# Reviewing a nanobody against a RelE/ParE family toxin

A helical tyrosine, flanked by isoleucines and an arginine, is the landmark of this site on a bacterial RelE/ParE family toxin from a type II toxin-antitoxin system. The binder is a 121-residue nanobody, numbered sequentially rather than by an antibody scheme. All structures and binding effects here are computed predictions, not laboratory measurements.

Target sequence: MYKIKILSRAIDSITSIVDYIAKDNLFYANQVQDYIYKSIRLLEEYPFIGPELDKKYRSIVESKYKFKIVYRISGKTVFIVGIYREQKSWK

Starting nanobody: EVQLVESGGGLVQAGGFLRLSCELRGSTSGTFNIAWFRQAPGKEREFVAGMGLFEIEAEFVKGRFTISRDNAKSTVYLQMSSLKPEDTAIYFCARSDGFGFSTRPEKWDYWGRGTQVTVSS

In silico complex, binder last:
């Protein structure tokens, strides 16, 4: 299984999303966070499941709330580099 | 009653190693976040590395530091390698029982007194 490391900029994005929701509904904010982390945990077993964005990065889309999770693989470690809302035009 | 006690700081030459320890005293049941922060003279306290549901690291660390936990000893470690003079700072262990993981110091509930790390060139 691969190890997961989250870069601080990605965790800051998750925190911003979750804090925004938590202003109105803490239970819902917890659900959103759990689904984001559930999708990240999938990469421990299936690090190559996300399509390549370029030679260095891959992404998956969290299926319920549609957040895009951008990551790279280095050795046996998956680095989570960005979290943001899915867009039809990635770049 | 939650107390964090850091140890393992000291003087080391550039390129050297240190292992910092943070003993977690008081209530350790449930889930909580743990992090190491540092503060150099004249600078604000900044996030170094943490452990929530996953390991988190600041970009400046670039793989030189590893955070780990020994639950039997109620202790969290920061293994520091390839130390540079710019790593000179007081290192603090912090705990958050709050919702979510944050890299911002004001979001952390409990702090140790810190341990000095000095890296000579």
């Amino acid at each position: 299984m691969y190890k997961i490391k989250i870069l601080s900029r990605a965790i800051d994005s998750i925190t911003s999303i979750v804090d925004y929701i938590a202003k109105d509904n803490l239970f819902y904010a917890n659900q959103v966070q759990d689904y984001i982390y559930k999708s990240i945990r999938l990469l421990e077993e299936y690090p190559f499941i996300g399509p390549e964005l370029d030679k260095k990065y891959r992404s998956i889309v969290e299926s319920k709330y549609k957040f895009k999770i951008v990551y790279r693989i280095s050795g046996k470690t998956v680095f989570i580099v960005g979290i943001y809302r899915e867009q039809k035009s990635w770049k | 009653e939650v107390q964090l006690v850091e140890s393992g700081g000291g003087l080391v030459q550039a390129g050297g190693f240190l292992r910092l320890s943070c003993e977690l005293r008081g209530s350790t049941s449930g889930t909580f976040n743990i992090a190491w922060f540092r503060q150099a003279p004249g600078k604000e306290r900044e996030f170094v590395a943490g452990m929530g549901l996953f390991e988190i690291e600041a970009e400046f660390v670039k793989g030189r530091f590893t955070i780990s936990r020994d639950n039997a000893k109620s202790t969290v470690y920061l293994q520091m390698s390839s130390l540079k003079p710019e790593d000179t700072a007081i290192y603090f262990c912090a705990r958050s029982d709050g919702f979510g993981f944050s890299t911002r110091p004001e979001k952390w509930d409990y702090w140790g007194r810190g341990t000095q790390v000095t890296v000579s060139s």

At the start, the binder's CDR2 pairs its backbone with the target strand around I6, and binder F54 nestles among target I4, I6, Y37, I40 and R41. CDR3 reaches across the target's helices. Each step mutates the current lead, the best design so far, and is compared with it.

## Step 1: I56->R

I56->R, in CDR2, ranks far lower than the start and is dropped. The isoleucine rests against target I6 and I11, whereas the arginine variant cannot be placed reliably. This hydrophobic patch probably offers no way to compensate a buried charge.

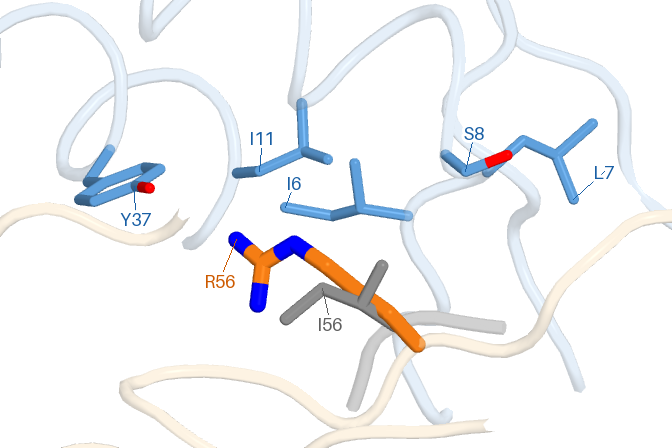
I56->R laid onto the earlier pose near target I6, I11 and Y37, with the old side chain gray, the new one orange and target residues blue. Throughout, dashed lines are the polar contacts of just the one model drawn; the description keeps to bonds found in a majority of the models.

## Step 2: K107->R

K107->R, in CDR3, is predicted to boost binding greatly and becomes the current lead. The lysine only grazes target D19, while the arginine forms a salt bridge with it. The charge is unchanged, so the gain likely comes from arginine's reach and its broad hydrogen-bonding tip.

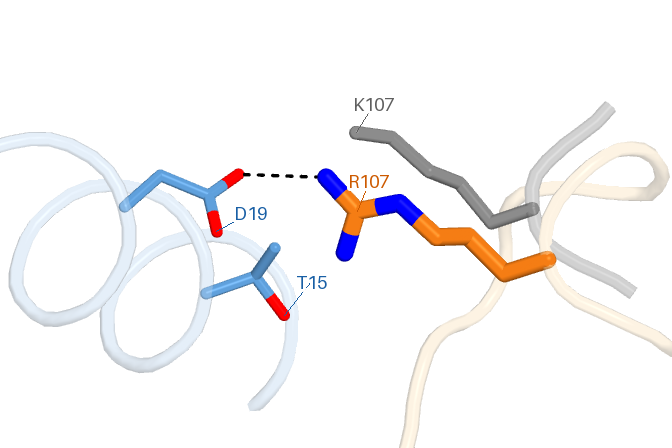
K107->R beside target T15 and D19.

## Step 3: E55->F

With E55->F in CDR2, the design scores far below the current lead. The glutamate forms a salt bridge with target K3, lies along K5 and shares a backbone hydrogen bond with I6. The rejected variant has no dependable pose, perhaps because a neutral ring cannot balance those lysines.

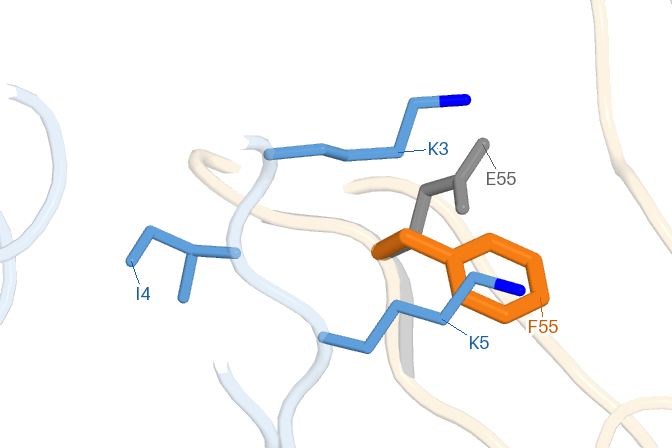
E55->F beside target K3, I4 and K5.

## Step 4: R104->N

The CDR3 mutation R104->N ranks lower, so the arginine stays. In the current lead it also forms a salt bridge with target D19. Asparagine, shorter and uncharged, keeps no lasting contact, which suggests that positive charge is useful here.

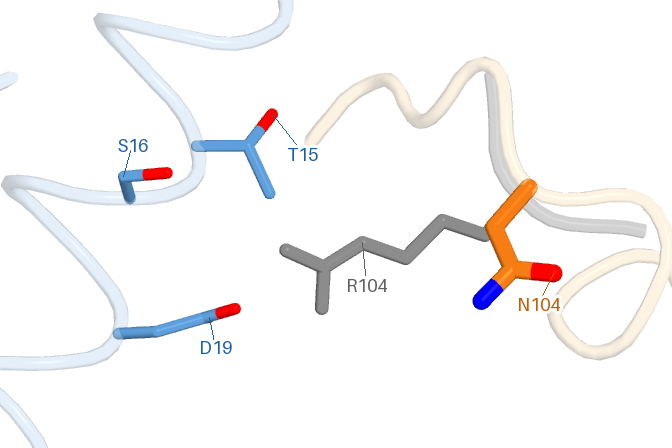
R104->N near target T15, S16 and D19.

## Step 5: E55->Y and F101->M

Together, E55->Y in CDR2 and F101->M in CDR3 are predicted to diminish binding sharply, and both are discarded. Binder E55 pairs with target K3, and the backbone of binder F101 hydrogen-bonds to target T15, but the variant's placement is uncertain. Losing the acid could suffice, as in step 3, though the methionine's share is unknown.

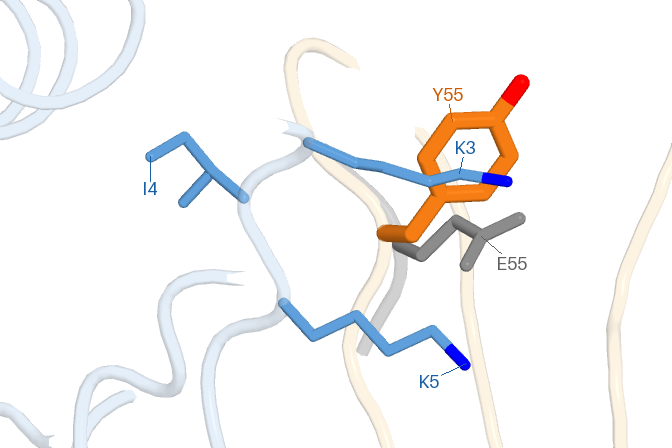
E55->Y beside target K3, I4 and K5.

## Step 6: F54->Y and G100->R

F54->Y in CDR2 with G100->R in CDR3 ranks about level, leaving the current lead in place. The tyrosine keeps most of the phenylalanine's neighbours, losing target R41 but hydrogen-bonding to E44. Where the glycine merely brushes target Q33, the arginine meets V18 and forms a salt bridge with D19. Binder T103 moves against target D12, while binder R104 loses its D19 bridge. One arginine may simply displace another.

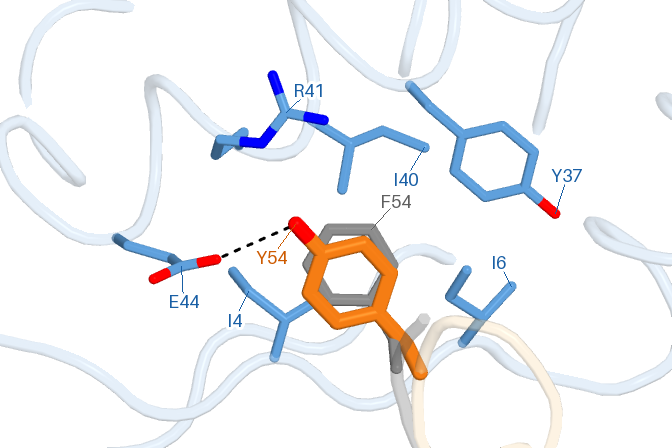
F54->Y among target I4, I6, Y37, I40, R41 and E44.

## Step 7: L53->W

L53->W, in CDR2, scores below the current lead and is set aside. Both side chains lean on target Y37, so the contacts do not explain the drop. The larger ring gains no new partner and may be awkward to fit.

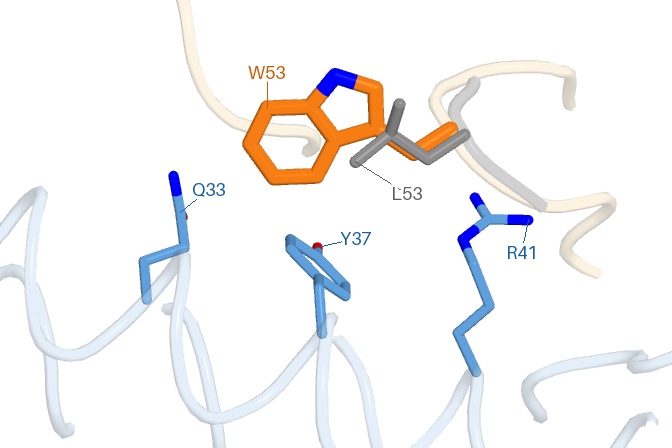
L53->W near target Q33, Y37 and R41.

## Step 8: F99->R and G100->T

The CDR3 pair F99->R and G100->T ranks higher and is carried forward. The phenylalanine lies against target N30 and Q33. The arginine stays against N30, hydrogen-bonds to it, makes a backbone hydrogen bond with Q33 and forms a salt bridge with D34. Unlike the glycine, the threonine sits against target T15 and hydrogen-bonds to Q33. Binder T103 also settles onto target D12. Polar groups plausibly suit this polar surface, but this step cannot credit either mutation alone.

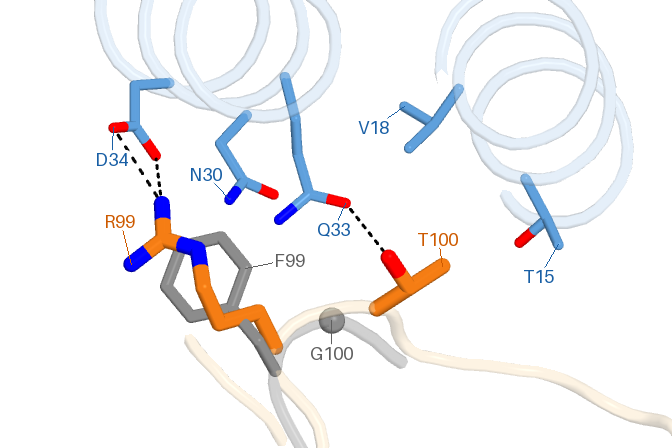
F99->R and G100->T among target T15, V18, N30, Q33 and D34.

## Step 9: L53->Q

L53->Q is predicted to boost binding and joins the current lead. Glutamine retains the leucine's contact with target Y37, and a backbone hydrogen bond to target R41 appears. A slim, flexible side chain may let CDR2 settle more closely than leucine or tryptophan allows.

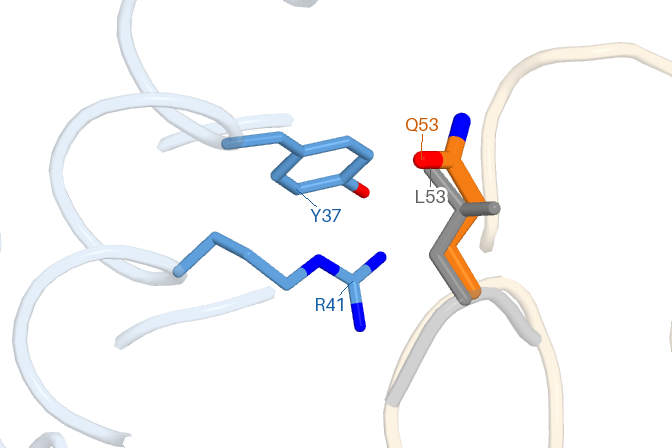
L53->Q beside target Y37 and R41.

## Step 10: T103->R

T103->R, in CDR3, scores far below the current lead and is not kept. The threonine fits against target S8 and D12 and hydrogen-bonds to D12. The arginine touches S8 and I11 and forms a salt bridge with D12, while binder Q53 gains a hydrogen bond to target R41. These contacts do not account for the loss, but a long, charged side chain may crowd the spot.

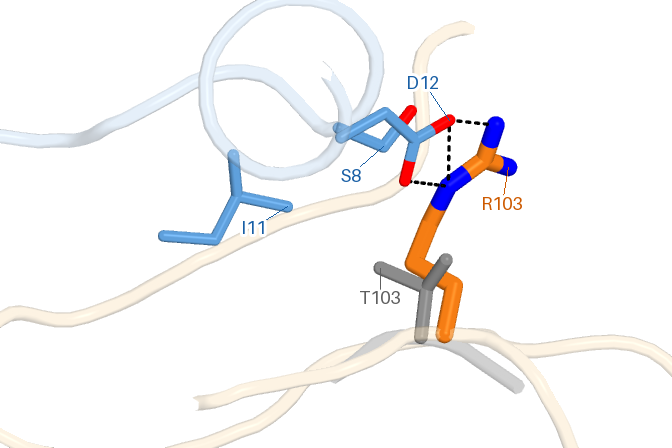
T103->R beside target S8, I11 and D12.

## Step 11: F54->Y and I56->L

Combining F54->Y and I56->L in CDR2 ranks far lower, and neither is retained. The tyrosine hydrogen-bonds to target E44 but loses Y37 and I40, and the leucine keeps I11 but loses I6. Binder T103 gains target I11, yet binder F47, Q53 and E55 lose contacts with target S8, R41 and K5, respectively. Since the tyrosine is tolerated in step 6, leucine's different branching is a suspect, though it is never tested alone.

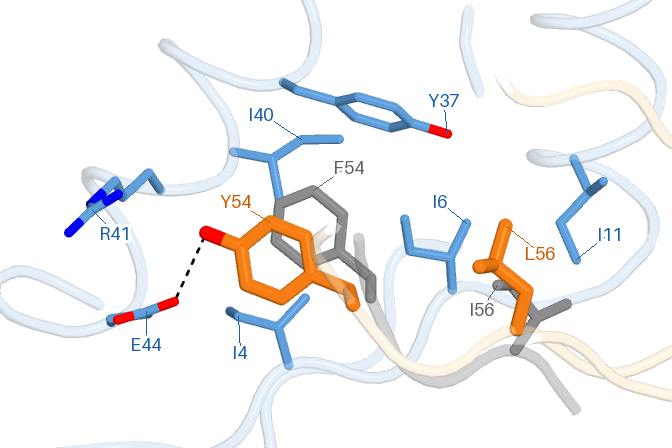
F54->Y and I56->L among target I4, I6, I11, Y37, I40, R41 and E44.

## Step 12: F101->L

F101->L is predicted to diminish binding, so the phenylalanine remains. In the current lead this CDR3 residue covers target I11, and its backbone hydrogen-bonds to T15. Leucine only skims both, and binder T100 loses its hold on T15. The ring probably fills space and steadies the loop.

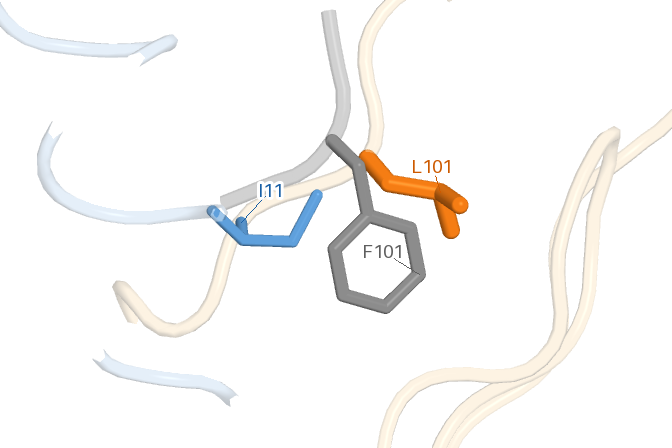
F101->L beside target I11.

## Step 13: Q53->K

Q53->K scores about even with the current lead and is not adopted. Lysine preserves both the contact with target Y37 and the backbone hydrogen bond to R41. This CDR2 position seems to depend more on a slender shape than on charge.

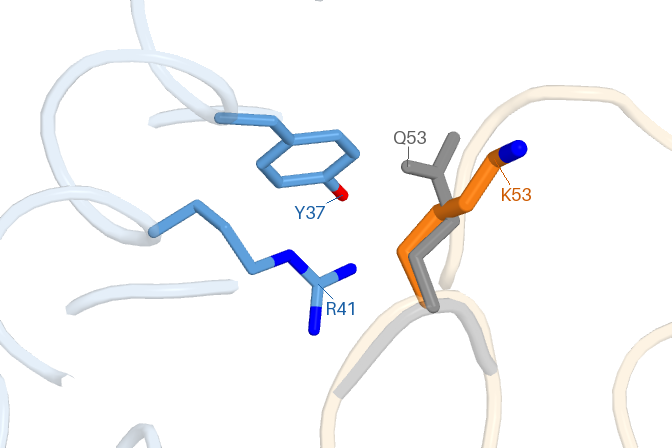
Q53->K beside target Y37 and R41.

## Step 14: F101->Y

Predicted binding is essentially unchanged by F101->Y, and the current lead stands. Tyrosine keeps the contact with target I11 and the backbone hydrogen bond to T15. Taken with step 12, this points to an aromatic ring as the useful feature at this CDR3 position.

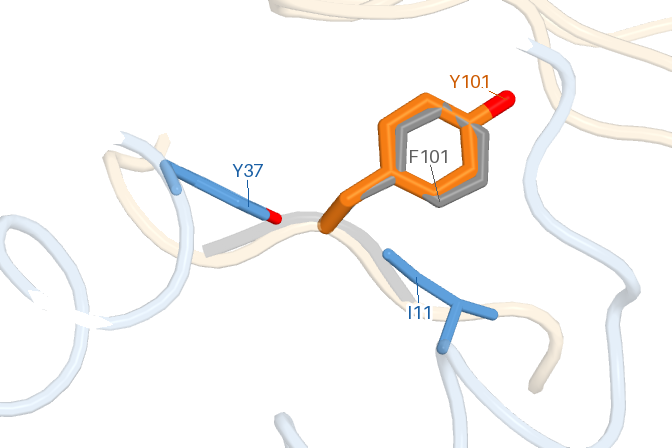
F101->Y near target I11 and Y37.

## Step 15: R99->F

Reversing an earlier CDR3 mutation, R99->F ranks about the same, so the arginine stays. Phenylalanine gives up the hydrogen bond to target N30 and the D34 salt bridge, but lies against V18, N30 and Q33 and keeps the backbone bond to Q33. Binder T100 trades target T15 and Q33 for V18, and binder E59 leaves target L7. The tie suggests that step 8 owes more to the threonine than the arginine, although position 53 has changed since.

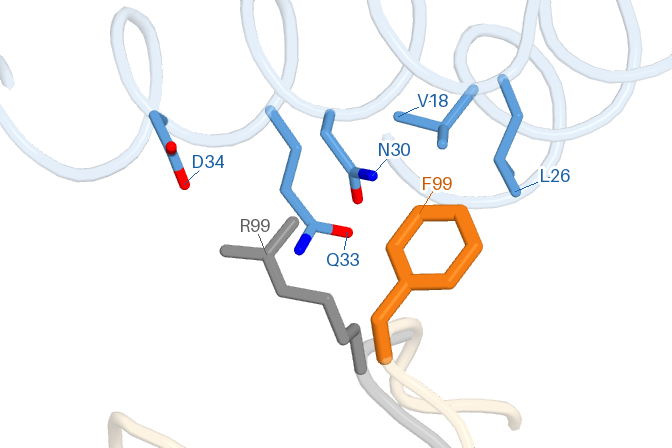
R99->F among target V18, L26, N30, Q33 and D34.

## Step 16: F54->Y and E59->K

The CDR2 pair F54->Y and E59->K scores far below the current lead and is rejected. Binder F54 occupies its hydrophobic pocket and E59 lies against target L7 and R9, whereas the variant finds no trustworthy pose. A lysine repelled by R9 is a plausible cause, but the two mutations are not separated.

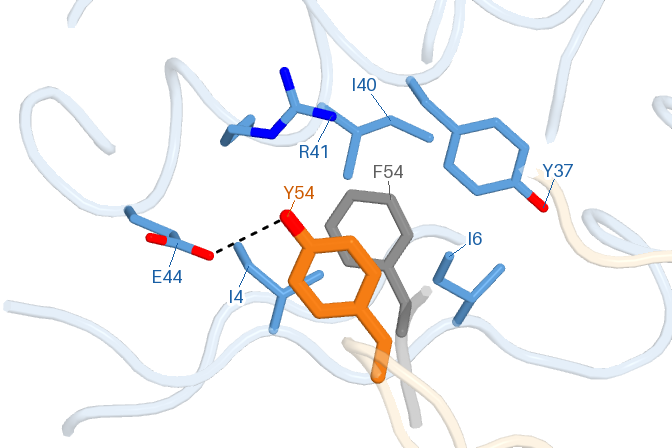
F54->Y among target I4, I6, Y37, I40, R41 and E44.

## The resulting design

The best design is the one from step 9, carrying L53->Q, F99->R, G100->T and K107->R. It ranks far higher than the start, with a confidently predicted interface.

Final nanobody: EVQLVESGGGLVQAGGFLRLSCELRGSTSGTFNIAWFRQAPGKEREFVAGMGQFEIEAEFVKGRFTISRDNAKSTVYLQMSSLKPEDTAIYFCARSDGRTFSTRPERWDYWGRGTQVTVSS

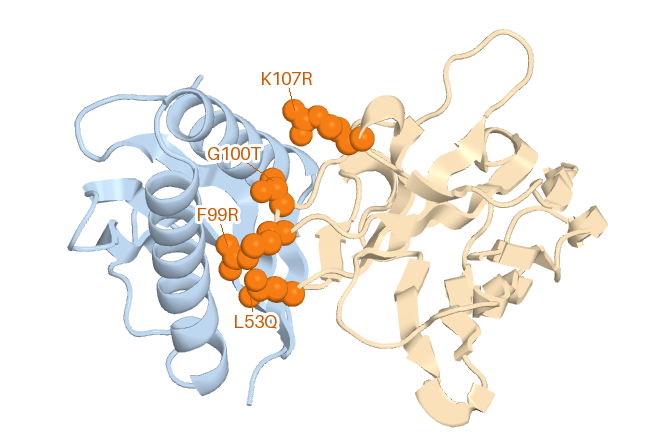
The whole final complex, with the target pale blue, the binder pale orange and side chains that differ from the start as orange spheres.

## What this target wants

In CDR2, the predictions favor keeping binder F54 in the pocket beside target Y37 and binder I56 against target I6 and I11. Acidic E55 and E57 complement target K3 and K5 while pairing with the target's backbone, and E59 is best left facing target R9. Binder position 53 prefers slender glutamine or lysine.

In CDR3, they favor arginine at 107, paired with target D19, and keeping R104, although its salt bridge is not seen in the final model. They also favor threonines at 100 and 103 and an aromatic ring at 101. Position 99 accepts arginine or phenylalanine.

The modelled results argue against aromatics at binder position 55, tryptophan at 53, leucine at 101 and arginine at 56 or 103, even where a new salt bridge forms.